# Recognizing an ABM domain-containing protein with a helical minibinder

A glutamate on one of the target's helices sits among aromatic and basic side chains of the binder, its carboxylate and its short hydrocarbon stem both available for contact. The target is an ABM domain-containing protein, and the binder is a 72-residue miniprotein. All structures and binding outcomes described here are computed predictions, not measurements.

Target sequence: MIIRWWRAVAGSDAVLQQYAAHLERNTFAEMAELPGHLGATIAVKVGGTDNELVVTSLWSDLDAAGHFEQGAFDDAVVKPSTQKLLKSFDLKVEYFETLVTTGILDKD

Starting binder: MSERELREEIRRLRERIERIAEEGIERGEEVPVHMLDDFDFFFPIYARAGDPEALLRFARRELRRIEEEVRR

Here is the predicted structure of the unmutated complex.
């Protein structure tokens, strides 16, 4: 299983909530239609000061996680509206292969 | 439906989505900007799959979503 991991800074709670609502209603819904998608979440860093967020998605393999590839395999594709909305964002996406999975993440 | 007919229908749906988004933007709404960008993000992904019917289903789904957001 592959974790696709991307980090950004919203800069305010209002911006964070707006972005999270958009992901839930649109982006995550469309990702769920892609082959090999296993789930996604957006989380805010606990105890932070700038509303640092992480968008995490789970994929069956790296080929499935690579649906979003448009340049180098790990280039982040950040939509123009997202670039205007967020205070800052990672230009690279990180991919992790899971070694052990349990609980709600253990879906056969 | 023929491949040509599928491509033409997809084109019409894309144009309608863009028009609805533009109207919302003219009214100062931010949601249509995000939805248009999301559409442009996924469109090439579905097109690369080589399945015109999947691309048509995607375009119809996105049209419903933007119509619902704008009609609120």

The glutamate is target Glu30. In the starting model, the binder's third helix meets it with Phe58, Arg61, Glu62 and Arg65. The second helix covers the rest of the site: binder His34 lies against target His22, Ser81 and Leu85, binder Asp37 and Asp38 flank target Lys79, and binder Phe41, Phe42 and Ile45 gather around target Phe68.

Each step alters the best design so far and is compared with it. Substitutions are always in the binder.

## Step 1: H34L

With H34L, predicted affinity rises sharply. Binder His34 rests against target His22, Ser81 and Leu85 and hydrogen-bonds to the serine. Leucine keeps the same neighbours without the hydrogen bond, while binder Val31 gains contact with target Gln18. Nonpolar fit probably matters more here than the bond, since leucine can fill the space without burying polar atoms. H34L is carried forward.

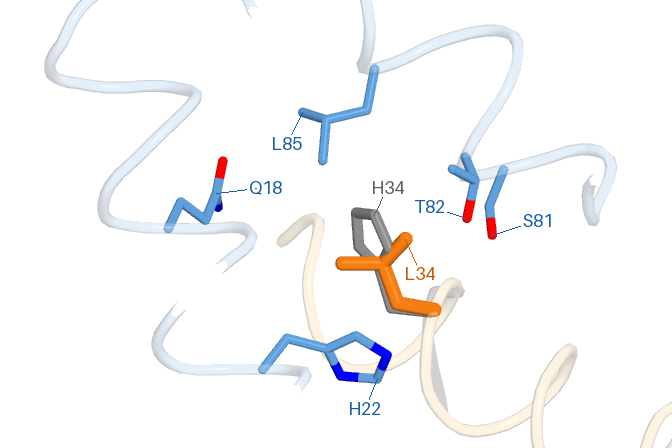
H34L beside target His22, Ser81 and Leu85, with the old side chain gray, the new one orange and target residues blue. These views use one predicted model apiece and draw its polar contacts as dashes; the text counts only contacts that most of the models share.

## Step 2: F42W

F42W is predicted to be strongly deleterious. Binder Phe42, in the second helix, nestles among target Thr27, Glu30, Met31 and Leu34. With tryptophan, the complex cannot be modelled reliably, so its contacts are unknown. The larger indole may simply not fit where the phenyl ring does.

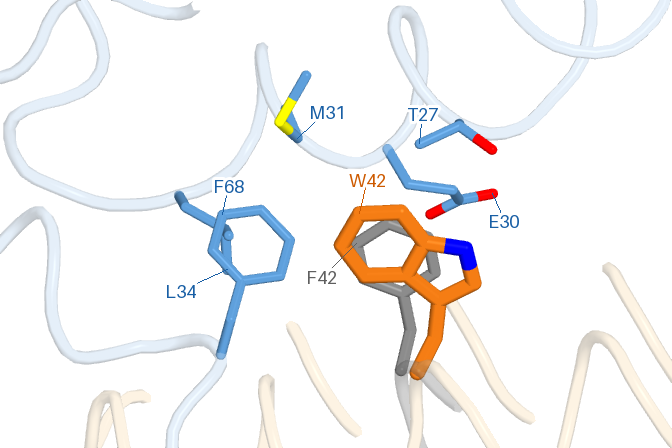
F42W with target Thr27, Glu30, Met31, Leu34 and Phe68.

## Step 3: D37I

Predicted affinity falls steeply with D37I. Binder Asp37 lies against target Lys79 and hydrogen-bonds to both the backbone and the side chain of target Ser81. The variant yields no dependable bound structure. An isoleucine side chain cannot accept hydrogen bonds, so it probably removes a polar anchor.

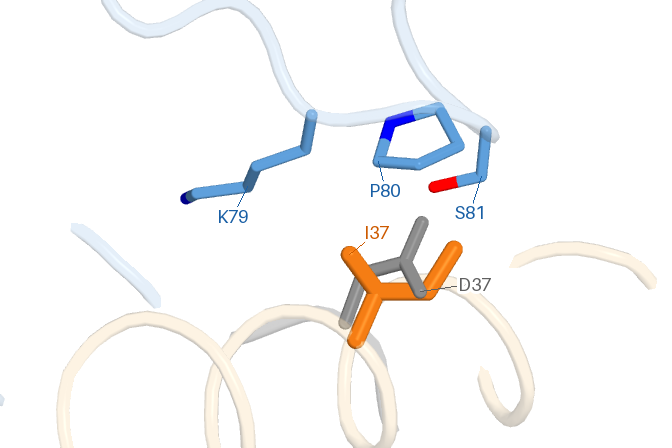
D37I, laid onto the earlier design's pose, with target Lys79, Pro80 and Ser81.

## Step 4: R65L

R65L is predicted to be harmful. Binder Arg65 reaches from the third helix across target Ala29 and Glu30, forming a salt bridge with the glutamate. Leucine, shorter and uncharged, contacts target Asn26 instead. Binder Asp38 gains a hydrogen bond to that asparagine, which apparently does not make up for the lost ion pair.

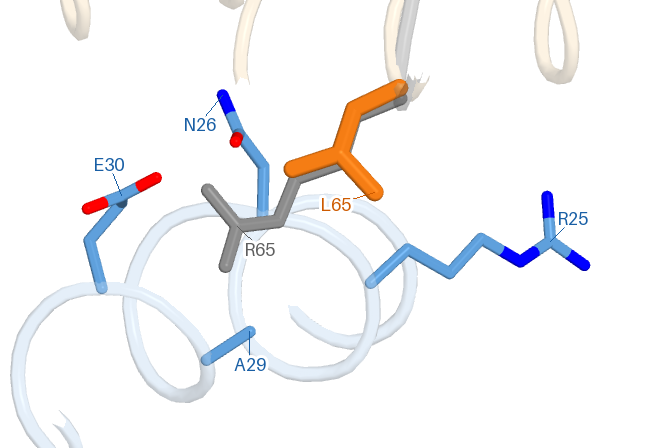
R65L with target Arg25, Asn26, Ala29 and Glu30.

## Step 5: E62K

E62K brings a large fall in predicted affinity. Binder Glu62 sits near target Glu30, like charge beside like charge, so lysine might seem the better partner. Yet it touches the glutamate without forming a salt bridge, and binder Asp38 loses some contact with target Thr27. The contacts do not explain a loss this large. One possibility is that Glu62 helps position the neighbouring binder arginines.

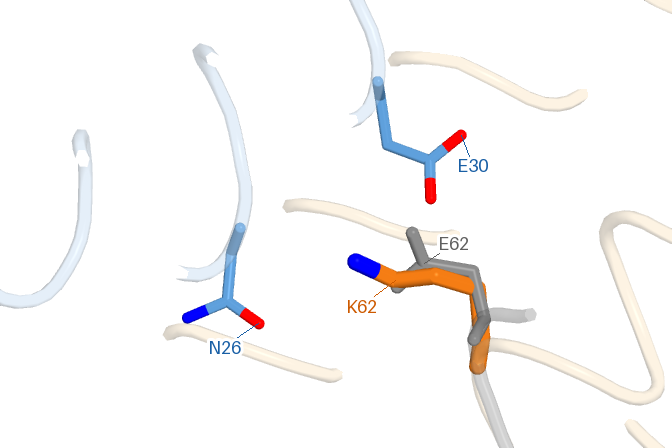
E62K with target Asn26 and Glu30.

## Step 6: D37E + R65V

Together, D37E + R65V are predicted to be very harmful. Binder Glu37 preserves the aspartate's hydrogen bonds to target Ser81 and adds contact with target Pro80. Binder Val65 only grazes target Arg25 and Asn26, and the salt bridge to target Glu30 is gone. Step 4 makes that loss a plausible cause, but the effects of the two substitutions cannot be separated.

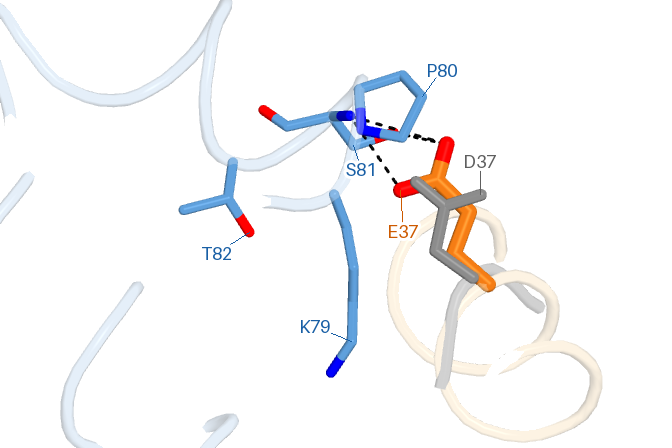
D37E with target Lys79, Pro80, Ser81 and Thr82.

## Step 7: R65Y

Predicted affinity falls markedly with R65Y. Tyrosine is long enough to cover target Ala29 and Glu30, as the arginine does, and it also touches target Asn26. It carries no positive charge, however, which suggests that covering this surface is no replacement for the salt bridge.

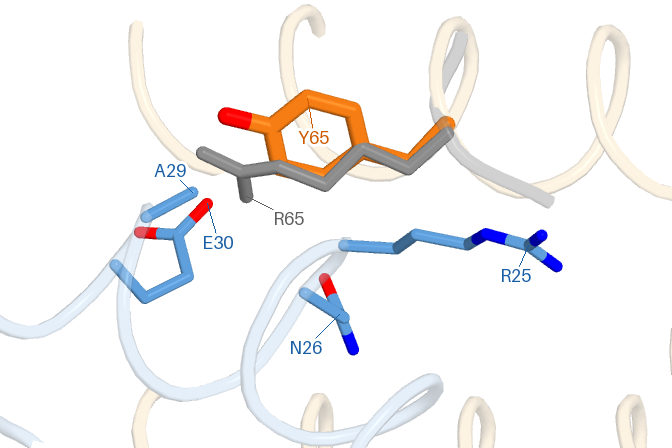
R65Y with target Arg25, Asn26, Ala29 and Glu30.

## Step 8: R65E

The charge reversal R65E is predicted to be highly deleterious. Binder Glu65 gives up the arginine's contacts with target Ala29 and Glu30 and merely brushes target Arg25 and Asn26, forming no salt bridge with that arginine. As with leucine and tyrosine, the likely cost is the lost pairing with target Glu30, which an acid would also tend to repel.

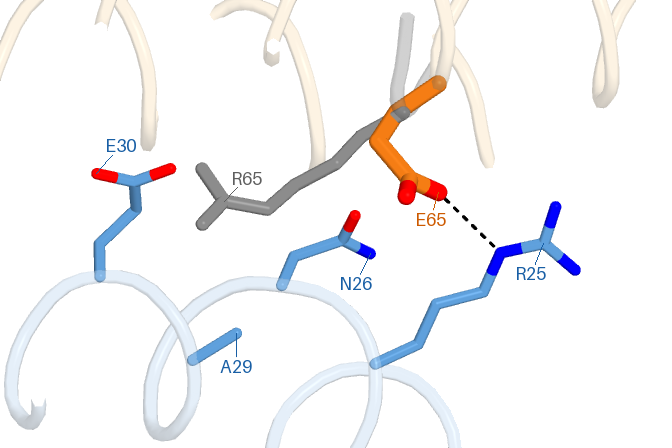
R65E with target Arg25, Asn26, Ala29 and Glu30.

## Step 9: V31E

V31E is predicted to be beneficial. Binder Val31, in the second helix, offers only a nonpolar contact to target Gln18. Glutamate instead lies against target His22 and hydrogen-bonds to it, a natural pairing of carboxylate and imidazole that probably explains the gain. Binder Asp38 also acquires a hydrogen bond to target Asn26, though that bond has appeared in poorer variants too. V31E joins H34L in the best design so far.

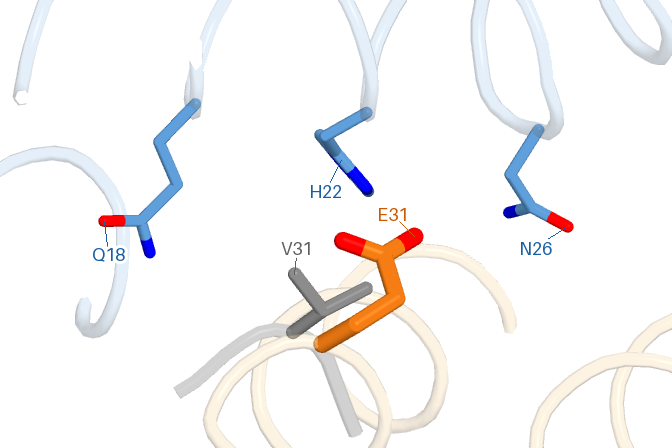
V31E with target Gln18, His22 and Asn26.

## Step 10: E30R + R65I

For E30R + R65I, predicted affinity falls a long way. The binder's own Glu30 hydrogen-bonds to target Gln18, whereas arginine only leans against it. Binder Ile65 makes no lasting contact with the target, and binder Phe58 and Arg61 also lose their hold on target Glu30. The third helix seems to loosen, although either substitution could contribute to the result.

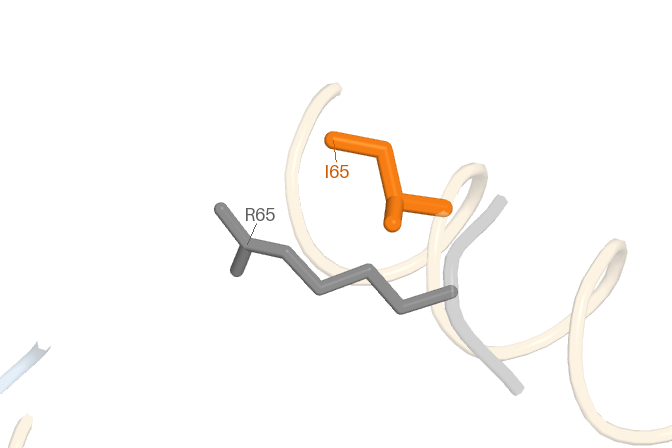
R65I, with the old binder laid onto the new pose and no target residue close enough to be drawn.

## Step 11: E30D + R61L

E30D + R61L is predicted to be severely deleterious. The shorter binder Asp30 scarcely reaches target Gln18 and loses the hydrogen bond. Binder Arg61 forms salt bridges with target Glu30 and Glu33, while leucine engages neither. Binder Tyr46 also loses its hydrogen bond to the side chain of target Glu30. With polar contacts lost at both ends of the site, neither substitution can take the blame alone.

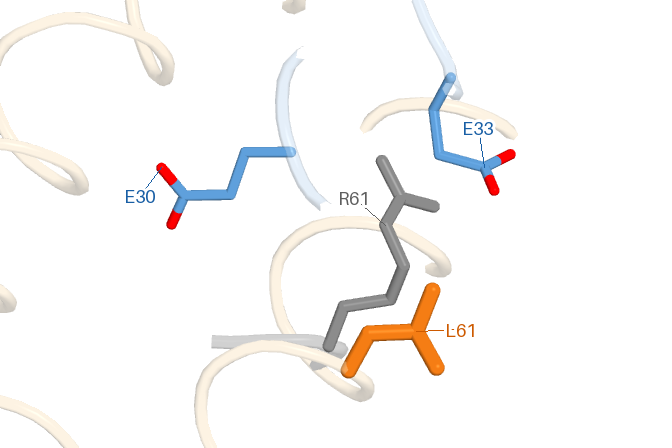
R61L with target Glu30 and Glu33.

## Step 12: E15R

E15R is predicted to be neutral. Binder position 15 lies in the first helix, and neither side chain makes a persistent contact with the target, which presumably explains why reversing the charge matters so little. The best design so far keeps Glu15.

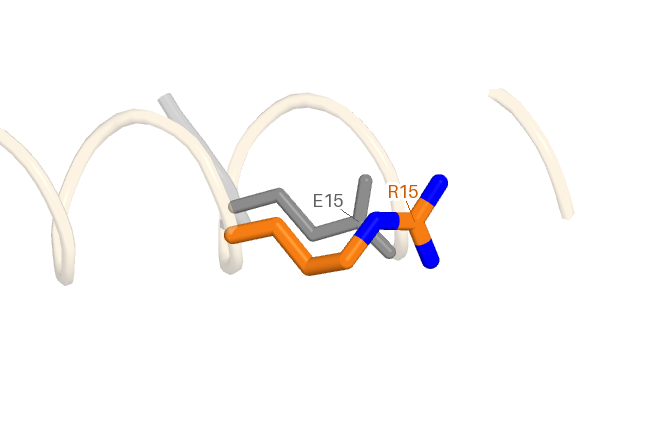
E15R, with no target residue near enough to be drawn.

## Step 13: R61K

With R61K, predicted affinity falls substantially. Lysine keeps the salt bridge to target Glu30 but loses the arginine's salt bridge and packing with target Glu33. Binder Tyr46 also slips from target Leu34. Positive charge alone therefore seems insufficient: arginine's broad guanidinium group can probably span neighbouring carboxylates in a way that lysine's amine cannot.

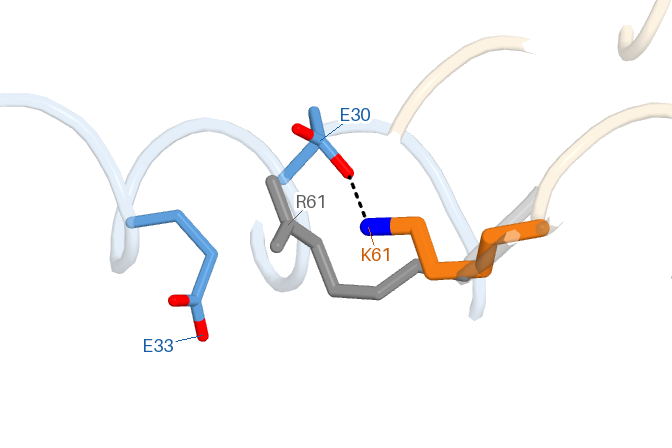
R61K with target Glu30 and Glu33.

## Step 14: F58T

F58T is predicted to do great harm. Binder Phe58 rests against target Glu30, and the small threonine falls short of the target. Binder Arg61 loses its salt bridge to that glutamate, and binder Tyr46 no longer packs against it. The ring may thus buttress the surrounding side chains as well as making its own contact.

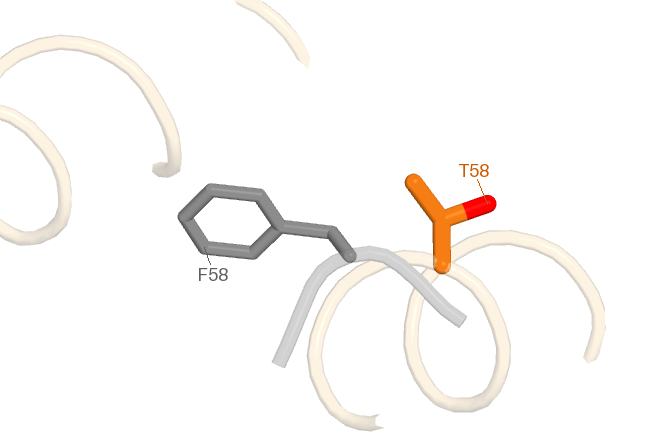
F58T, with the old binder laid onto the new pose and no target residue within drawing range.

## Step 15: E62K

Made now in the presence of binder Glu31, E62K again causes a steep fall in predicted affinity. Replacing the glutamate removes the like-charge approach to target Glu30, but the lysine only skims that residue and target Asn26. Binder Asp38 loses hydrogen bonds to target Asn26 and the backbone of target Thr27. Its contact with Thr27 suffers in both lysine variants, hinting at an indirect effect on how the binder sits.

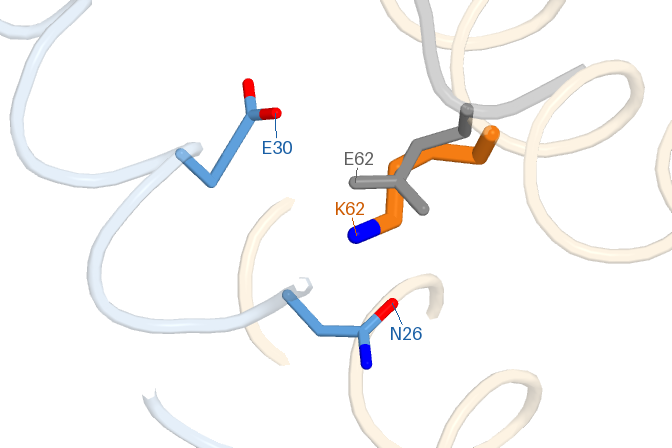
E62K with target Asn26 and Glu30.

## Step 16: R16E + P44L

R16E + P44L is predicted to be helpful. Binder position 16, in the first helix, stays clear of the target with either side chain. Binder Pro44 also makes no stable contact, and leucine there touches target Gln70 only lightly, so the contacts explain little. Removing a proline may steady the second helix, and the charge reversal may alter electrostatics, but neither substitution is tested alone. Both are carried forward.

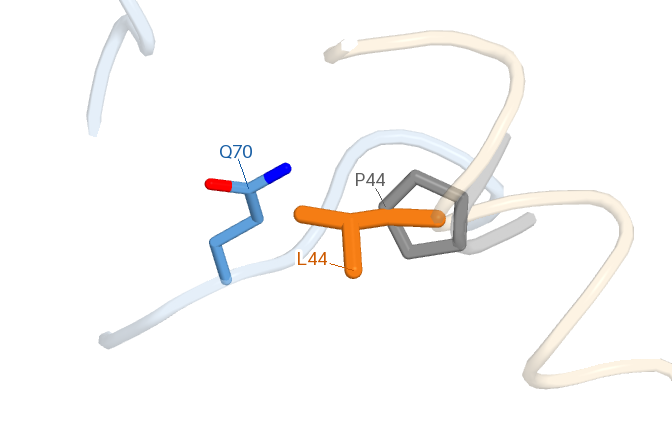
P44L with target Gln70.

## Step 17: I45V + A49L

Predicted affinity falls with I45V + A49L. Binder Ile45 lies against target His67, and valine keeps that contact while adding target Leu34. Binder Leu49 reaches further than the alanine, which makes no consistent contact, but only brushes target Leu34, Pro35 and His67. Shifting bulk along the second helix may give a looser fit, though the contacts show no clear cause. Neither substitution is kept.

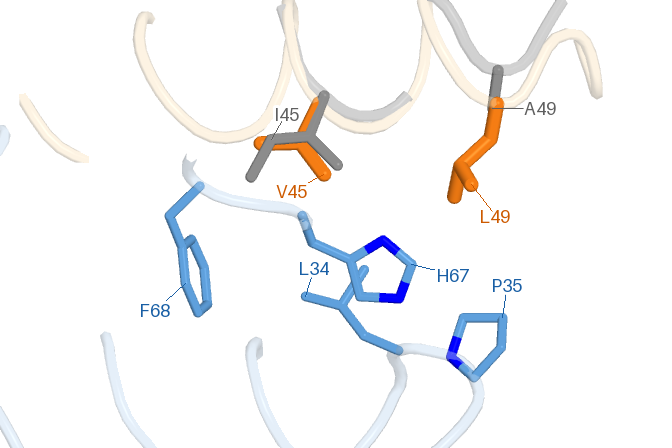
I45V + A49L with target Leu34, Pro35, His67 and Phe68.

## The resulting design

The best design overall comes from step 16 and carries R16E + V31E + H34L + P44L. Its predicted affinity is far above that of the starting binder, and its interface is modelled with confidence.

Final binder: MSERELREEIRRLREEIERIAEEGIERGEEEPVLMLDDFDFFFLIYARAGDPEALLRFARRELRRIEEEVRR

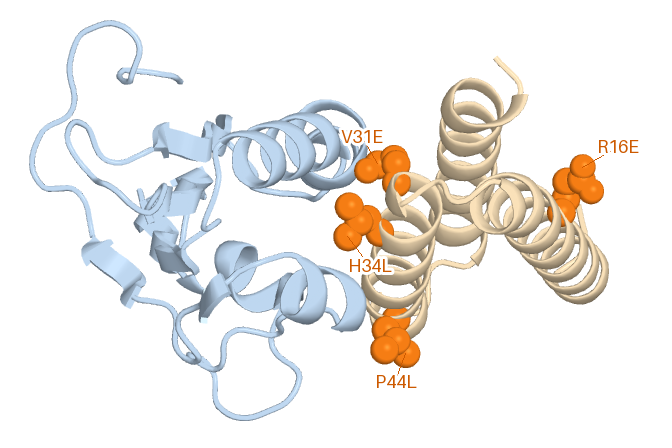
The whole final complex, with the target pale blue, the binder pale orange and side chains that differ from the start as orange spheres.

## What this target wants from a binder

Around target Glu30 and Glu33, the predictions favor arginine at binder positions 61 and 65, supported by the ring of Phe58. Lysine is a poor substitute at 61, and nonpolar, aromatic and acidic replacements all fare worse at 65. Binder Glu62 is preferred to lysine despite the nearby target acid.

Along the second helix, the predictions favor alternating chemistry: glutamate at binder position 31 for target His22, leucine at 34 between target His22, Ser81 and Leu85, a hydrogen-bond acceptor such as aspartate at 37 for target Ser81, and phenylalanine at 42 against target Thr27, Met31 and Phe68. Binder Asp38, Phe41 and Tyr46 also carry much of the modelled interface, but are never varied. Binder Glu16 and Leu44 are favored only as a pair.

The changes to avoid, by these predictions, are enlarging binder Phe42 to tryptophan, shrinking Phe58, making position 37 nonpolar, and trading the salt bridges to target Glu30 and Glu33 for nonpolar contact.